The binder covered a patch of phosphopantetheine adenylyltransferase formed mainly by two helices and the loops leading into them. Leucines and a proline gave the middle of this surface a nonpolar character, while exposed backbone groups and polar or charged side chains lay around it.

Target sequence: MNVVIVSGYFNPLHGGHLDMIESAAQLGEQLIVVVNNDTQQRLKKGKIILDESNRLRLMRAIKGVDSVVLAIDDDPTIVKTLEMIARQYPGDSLTFANGGDRNTTTAVPETDVCDHHHIRMVFGTGGAHKSDSSTRINQALGHQEVEPSR

Starting design, a 92-residue minibinder: MPERFSREFAERLARELLEVDPELGDYAVELGEALYDQNPPAEDALREAELIVLYFRVLVENGASQEKIDQFAEDLIELVADGDAFAPADDN

Co-folded model of the target and the binder:
Amino acid sequence: MNVVIVSGYFNPLHGGHLDMIESAAQLGEQLIVVVNNDTQQRLKKGKIILDESNRLRLMRAIKGVDSVVLAIDDDPTIVKTLEMIARQYPGDSLTFANGGDRNTTTAVPETDVCDHHHIRMVFGTGGAHKSDSSTRINQALGHQEVEPSR
Amino acid sequence: MPERFSREFAERLARELLEVDPELGDYAVELGEALYDQNPPAEDALREAELIVLYFRVLVENGASQEKIDQFAEDLIELVADGDAFAPADDN
Repeated sequence: MNVVIVSGYFNPLHGGHLDMIESAAQLGEQLIVVVNNDTQQRLKKGKIILDESNRLRLMRAIKGVDSVVLAIDDDPTIVKTLEMIARQYPGDSLTFANGGDRNTTTAVPETDVCDHHHIRMVFGTGGAHKSDSSTRINQALGHQEVEPSR
Repeated sequence: MPERFSREFAERLARELLEVDPELGDYAVELGEALYDQNPPAEDALREAELIVLYFRVLVENGASQEKIDQFAEDLIELVADGDAFAPADDN
């Protein structure tokens, strides 16, 4: 089964996050949303607008979200959380979709855990790839893909 | 061509919020006005309005104090007024 993982603070969840979630859901059969915890939110020097209990409950109510996981990491990464998920889905194909204006020019701290556990990383989710044909994964699964003109 | 978020819809949002938490008072009206002033396409506004209602429903069901609910309303009004609710997600 193709399982897609997205993460975010969702403090609070808004329409832009829903665009990312909807685009990520199209990349596989199952969507796991990792919600950053309150400890991580305090590290950003911003205030907690909505605490983790409420952020989890809200995300679980969003259509198209199959599973919601609270991050277990104490730093601003989800490295430990991705490792935990990989161990729970040993027979599945895992994709970590990164949203917003993210590209590959900045080192992503989750790269090593993704490589170790064979989690494929995708960028630009929700911002640049809106259609099924333009958001298809062009990995070695034998799929043909037209690169998005958008 | 997208339709605009109407004043009638903004007033309906405020009424729905007051049904969820009557103690929101003027905050419910301010949220509707913030969406109206942002003038988003109607479908974006409707989606955001449904999310806003869901936020307060979750807070009430989860037992949040009125002080926390009021602070969240203030923060959310600011987020909507700044246009951030309609910006692309930049979380990881």

All structures and outcomes described here were computed by a structure prediction model, and real binding may differ.

The binder's third helix lay across target residues L13, L18 and L58, reaching G15 and D19 at one end and N54 and R57 at the other. Its fourth helix covered target P12 and the loop from K47 to D51, and its C-terminal tail extended toward target H17, M20 and R102. Each trial was compared with the working design, meaning the best variant up to that point.

## Trial 1: A64N

The edit A64N, in the loop between the binder's third and fourth helices, was predicted to boost binding greatly and was carried forward. Alanine had made no stable contact with the target, whereas asparagine formed a hydrogen bond to target N54. A short, neutral amide appeared well suited to this polar edge, even though binder N62 stopped resting against N54 and binder D91 lost its hydrogen bond to target H17.

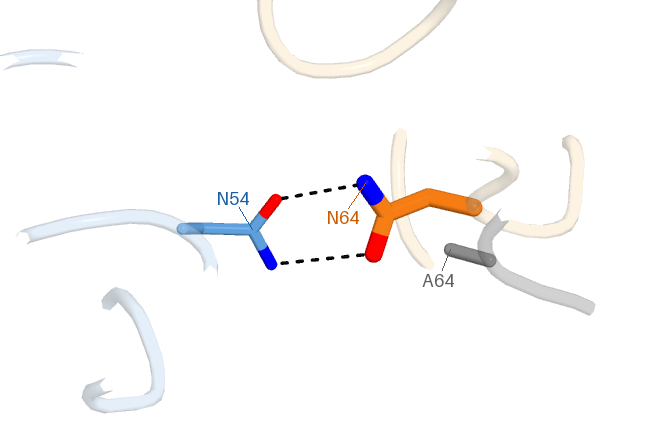
A64N beside target N54, with the old side chain in gray, the new one in orange and the target's residues in blue. Here and below, any dashes link polar atoms that lie close in one sampled model; some don't hold up in repeat predictions, and the text doesn't count them.

## Trial 2: V58M

With V58M in the third helix, predicted affinity decreased sharply, and valine was retained. Methionine kept valine's contacts with target R57 and L58 and also reached N54. However, binder L54 parted from target A61, binder L59 from target N54, and binder N62 lost its hydrogen bond to target S53. The longer side chain probably made room for itself at its neighbours' expense.

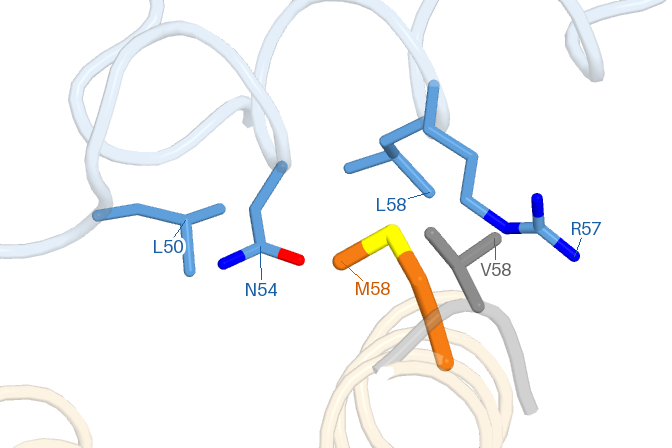
V58M with target L50, N54, R57 and L58.

## Trial 3: Y55Q

Computed binding went up with Y55Q, also in the third helix, and the edit entered the working design. Glutamine preserved tyrosine's hydrogen bond to the backbone of target L13 and its packing against L13 and L58, but gave up P12 and L50. Nearby contacts were both gained and lost. The ring thus seemed dispensable, although the contacts alone did not explain the improvement.

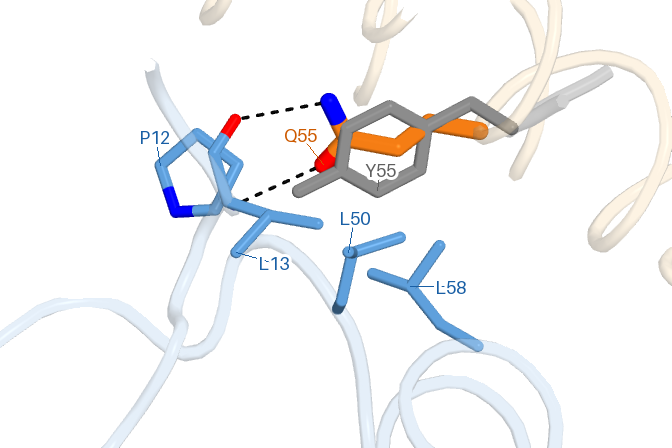
Y55Q among target P12, L13, L50 and L58.

## Trial 4: D91S

The tail edit D91S left predicted affinity essentially unchanged and was not adopted. Aspartate had only grazed target Y9, while serine hydrogen-bonded to D101 and the backbone of G99 and lay against R102. Such bonds may bring little net benefit when they replace bonds to water and restrain a flexible tail.

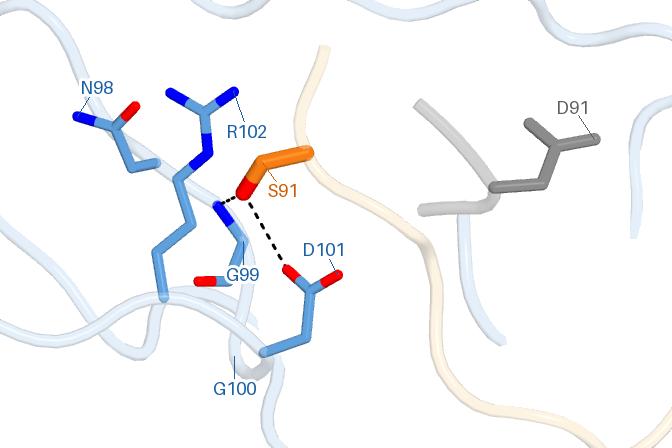
D91S near target G99, D101 and R102, with the old binder laid onto the new pose.

## Trial 5: V58W and P88R

Together, V58W in the third helix and P88R in the tail were predicted to diminish binding severely, and neither was kept. Tryptophan traded target N54 for A61, and arginine left target A128, H129 and K130 for G100 and D101. The binder shifted, breaking the salt bridge from its E61 to target R57 and the hydrogen bond from its N62 to target S53. Crowding at position 58 would agree with the methionine result, but the two edits could not be separated.

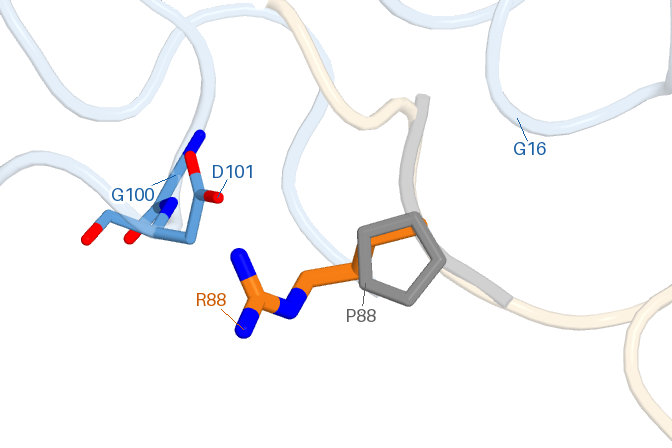
P88R near target G16, G100 and D101, with the old binder superimposed on the new pose.

## Trial 6: N64D

Predicted affinity decreased with the loop edit N64D, so asparagine stayed. Aspartate still hydrogen-bonded to target N54, but it placed a negative charge close to target D51. Because the old and new side chains have nearly the same shape, repulsion was the likeliest cause.

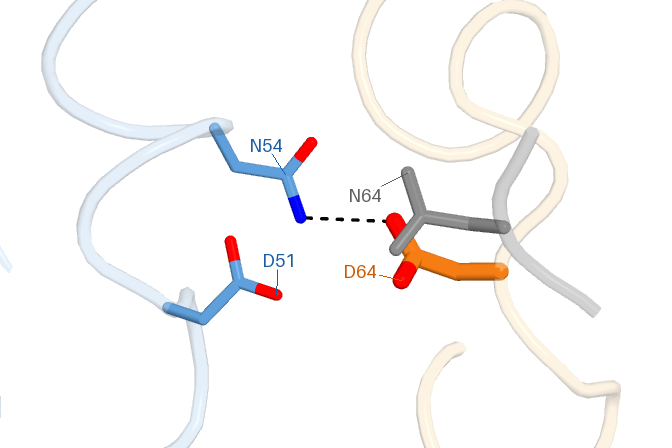
N64D beside target D51 and N54.

## Trial 7: D75E

In the fourth helix, D75E made no appreciable difference to computed binding and was set aside. Both acids formed a salt bridge with target K47 and rested against K47 and I49. The flexible lysine presumably accommodated either length.

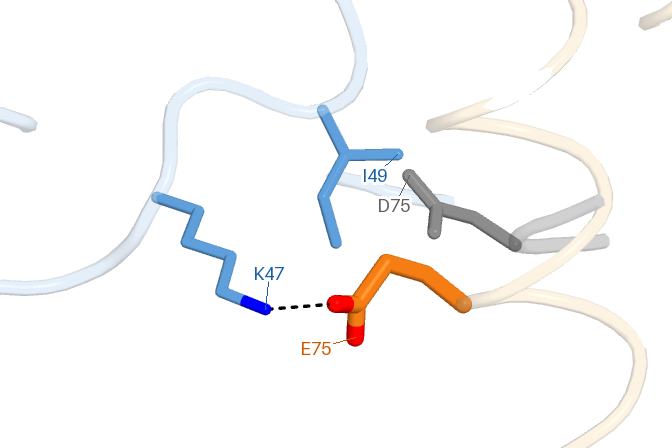
D75E with target K47 and I49.

## Trial 8: V58K

Computed binding went down steeply with V58K, and the working design kept valine. Where valine had touched target N54, R57 and L58, lysine met only L58, and binder N62 again lost its hydrogen bond to target S53. A positive charge near R57 may have contributed, but excess size was the explanation common to every replacement at this position.

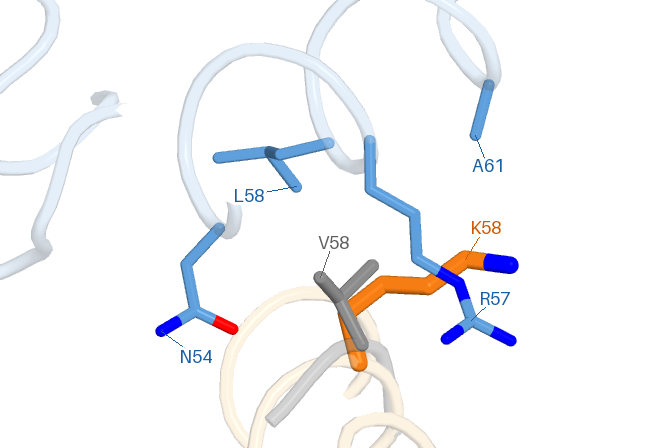
V58K among target N54, R57, L58 and A61.

## Trial 9: A89P

Predicted affinity held steady with the tail edit A89P, which was not carried forward. Proline stayed against target H17 and exchanged M20 for G16, while binder P88 lost touch with target A128. One small nonpolar contact seemed to serve about as well as another.

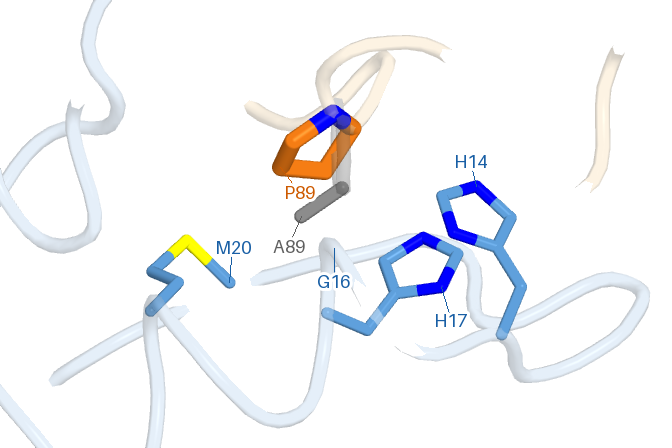
A89P near target H14, G16, H17 and M20.

## Trial 10: N64L

The loop edit N64L was predicted to diminish binding greatly and was discarded. Leucine, whose side chain cannot form hydrogen bonds, lost the link to target N54 and merely brushed that residue and L50. The binder moved, its fourth helix gaining contact with target P12 and H14 while its E61 lost the salt bridge to target R57. Alongside alanine and aspartate, this suggested that position 64 needed an uncharged hydrogen-bonding group.

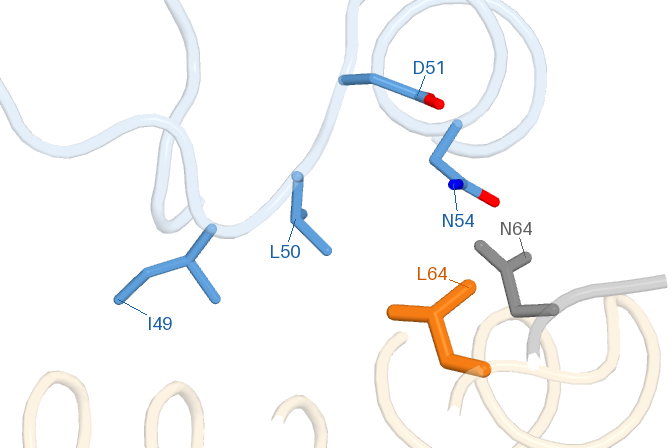
N64L with target I49, L50, D51 and N54.

## Trial 11: L51K and D91N

When L51K in the third helix was paired with D91N in the tail, computed binding went down, and both were dropped. Lysine retained leucine's contacts with target L13, H14 and L18 and added a hydrogen bond to the G15 backbone. Position 91 swapped a marginal contact with target Y9 for one with G99, and the pose changed. Burying a charge among leucines was a plausible cost, though neither edit was tested alone.

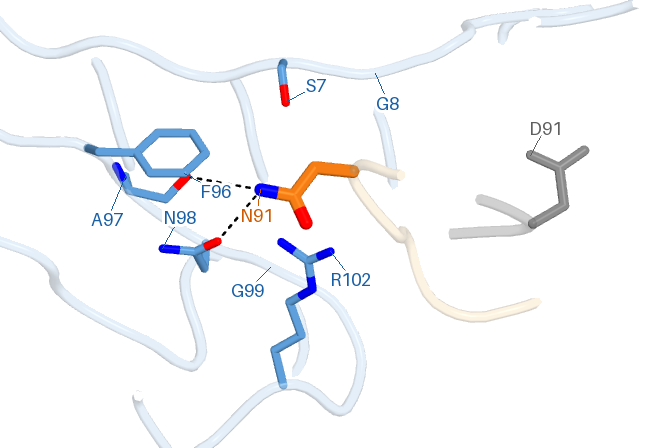
D91N near target S7, N98, G99 and R102, with the old binder laid onto the new pose.

## Trial 12: L79F and D91S

When L79F in the fourth helix was paired with D91S, predicted affinity increased, and both joined the working design. Phenylalanine kept leucine's contact with target P12 and extended to H14, while binder L76 also settled against P12. Serine hydrogen-bonded to the backbone of target G99. Since D91S alone had been neutral in the same background, the broader aromatic surface probably supplied the gain, although a joint effect remained possible.

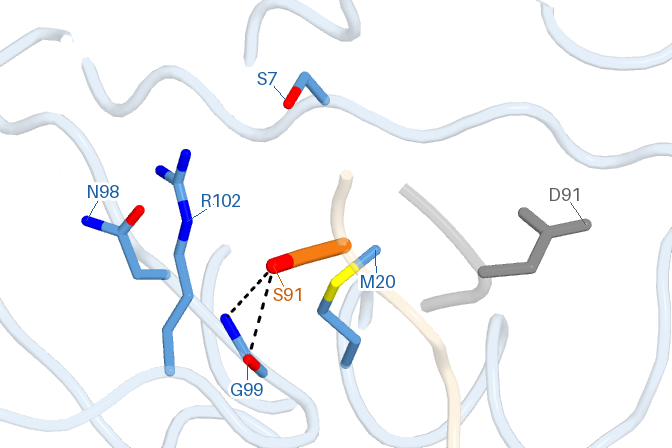
D91S near target S7, M20, G99 and R102, with the old binder superimposed on the new pose.

## Trial 13: D90Q

Computed binding stayed about level with D90Q, and the edit was not retained. Aspartate had no persistent partner on the target, and glutamine only skimmed D101, while binder P88 slipped away from target K130. This tail position appeared to contribute little.

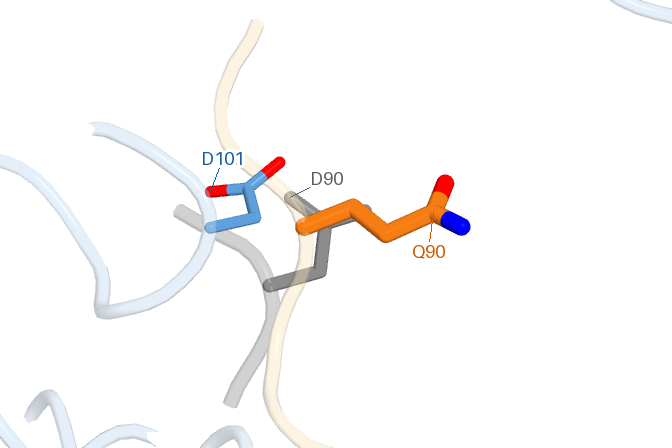
D90Q beside target D101.

## Trial 14: L76F

The fourth-helix edit L76F left predicted affinity much as it was, so leucine remained. Either side chain lay against target P12, although with phenylalanine the binder shifted and its P88 lost target K130. Unlike the ring at position 79, this one reached no additional target residue, which may explain the lack of benefit.

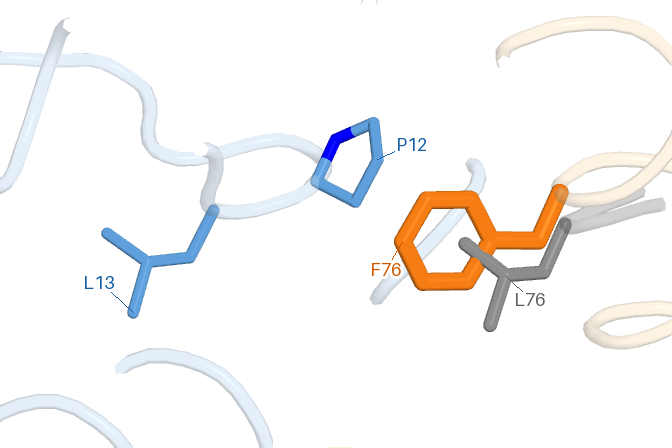
L76F with target P12 and L13.

## Trial 15: E48K

Reversing a charge in the third helix with E48K caused a large decrease in predicted affinity, and glutamate was kept. It had lain against target H14 and hydrogen-bonded to the backbone of G15, whereas lysine found no lasting contact. Binder R47 also lost its bond to G15, though it gained a salt bridge with target E22. G15 begins a helix, where free backbone NH groups would be expected to favor a carboxylate over a positive charge.

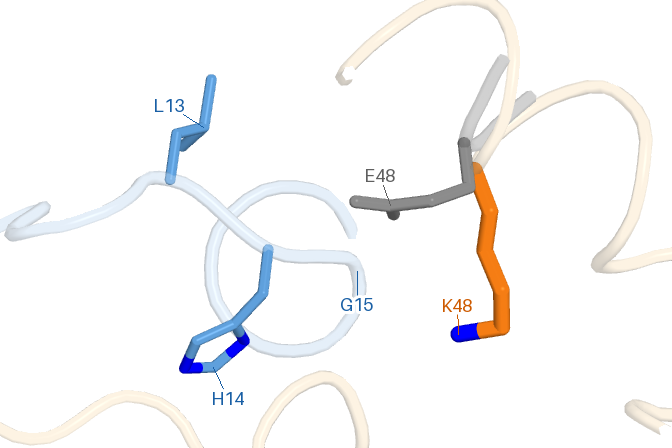
E48K near target L13, H14 and G15.

## Trial 16: N62D and A89Q

The combination of N62D in the third helix and A89Q in the tail was predicted to diminish binding and was rejected. Aspartate kept the hydrogen bond to target N54, lost that to S53 and formed a salt bridge with R57. In the altered pose, binder E61 lost its own bridge to R57, and binder N64 its bond to N54. Glutamine added target G16 to alanine's contacts. Disruption of the polar network seemed the likelier cause, but it was not isolated.

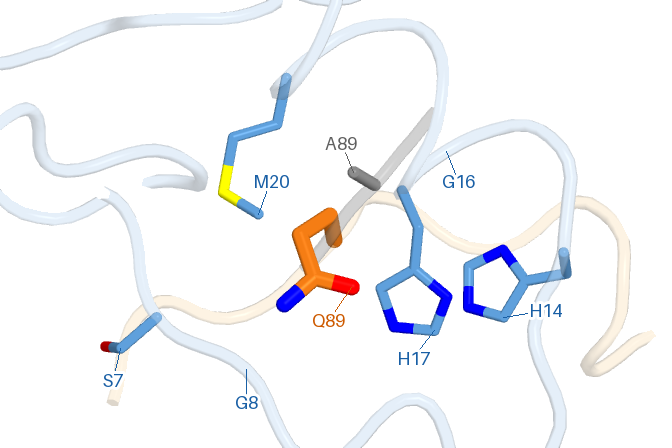
A89Q among target H14, G16, H17 and M20.

## Trial 17: L51Y and A89N

Computed binding went down with L51Y in the third helix and A89N in the tail, leaving the working design unaltered. Tyrosine held on to target L13 and L18 but exchanged H14 for I62, while asparagine exchanged target H17 for G16. The binder also moved. As with lysine, the new side chain at position 51 may have fitted less well than leucine, though the tail edit could have shared responsibility.

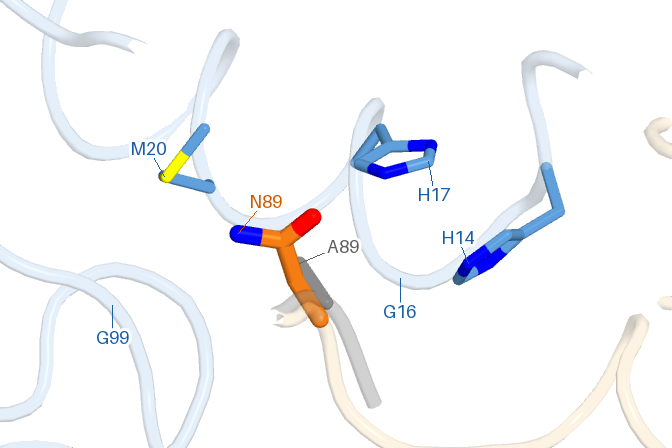
A89N near target G16, H17, M20 and G99.

## Trial 18: Q71E

With Q71E in the fourth helix, predicted affinity was effectively unchanged, and glutamine stayed. A glancing contact with target K47 became a salt bridge, the pose shifted, and binder N92 gained a hydrogen bond to target S7. Because K47 was already paired with binder D75, another acid may have had little to add.

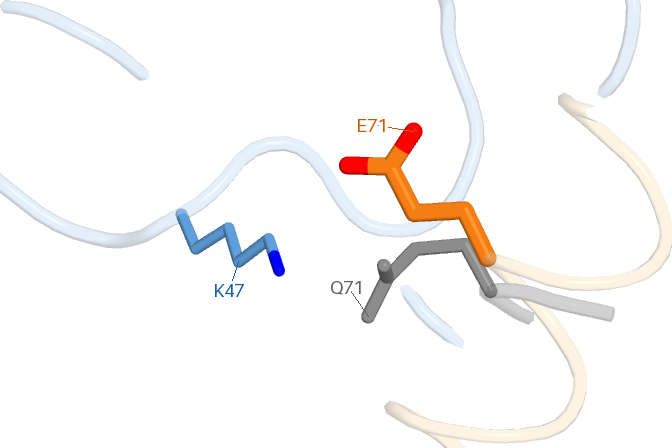
Q71E beside target K47.

## The resulting design and the target's preferences

The best design overall carried Y55Q, A64N, L79F and D91S, and its predicted affinity was far higher than that of the starting design.

Final sequence: MPERFSREFAERLARELLEVDPELGDYAVELGEALYDQNPPAEDALREAELIVLQFRVLVENGNSQEKIDQFAEDLIEFVADGDAFAPADSN

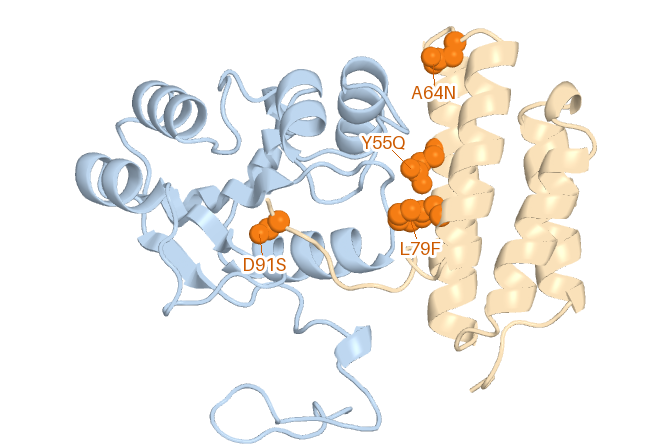
The whole final complex, with the target in pale blue, the binder in pale orange and the side chains that differ from the start as orange spheres.

The predictions favored a binder helix with a closely fitting nonpolar middle and polar anchors at both ends. In the middle, binder L51, L54, V58 and L59 covered the target's leucines, and glutamine at 55 reached the backbone of target L13. At one end, binder R47 and an acid at 48 held the backbone of target G15. At the other, binder E61 paired with target R57, while neutral amides at 62 and 64 bonded to target N54.

Along the fourth helix, the favored design placed F72, L76 and an aromatic ring at 79 against target P12, with an acid of either length at 75 facing target K47. Single edits in the tail made little difference, even when they added hydrogen bonds. The predictions argued against side chains larger than valine at binder position 58, lysine at 48, and acidic or nonpolar residues at 64. Less certainly, since the evidence came from paired edits, they also disfavored lysine or tyrosine at 51 and aspartate at 62.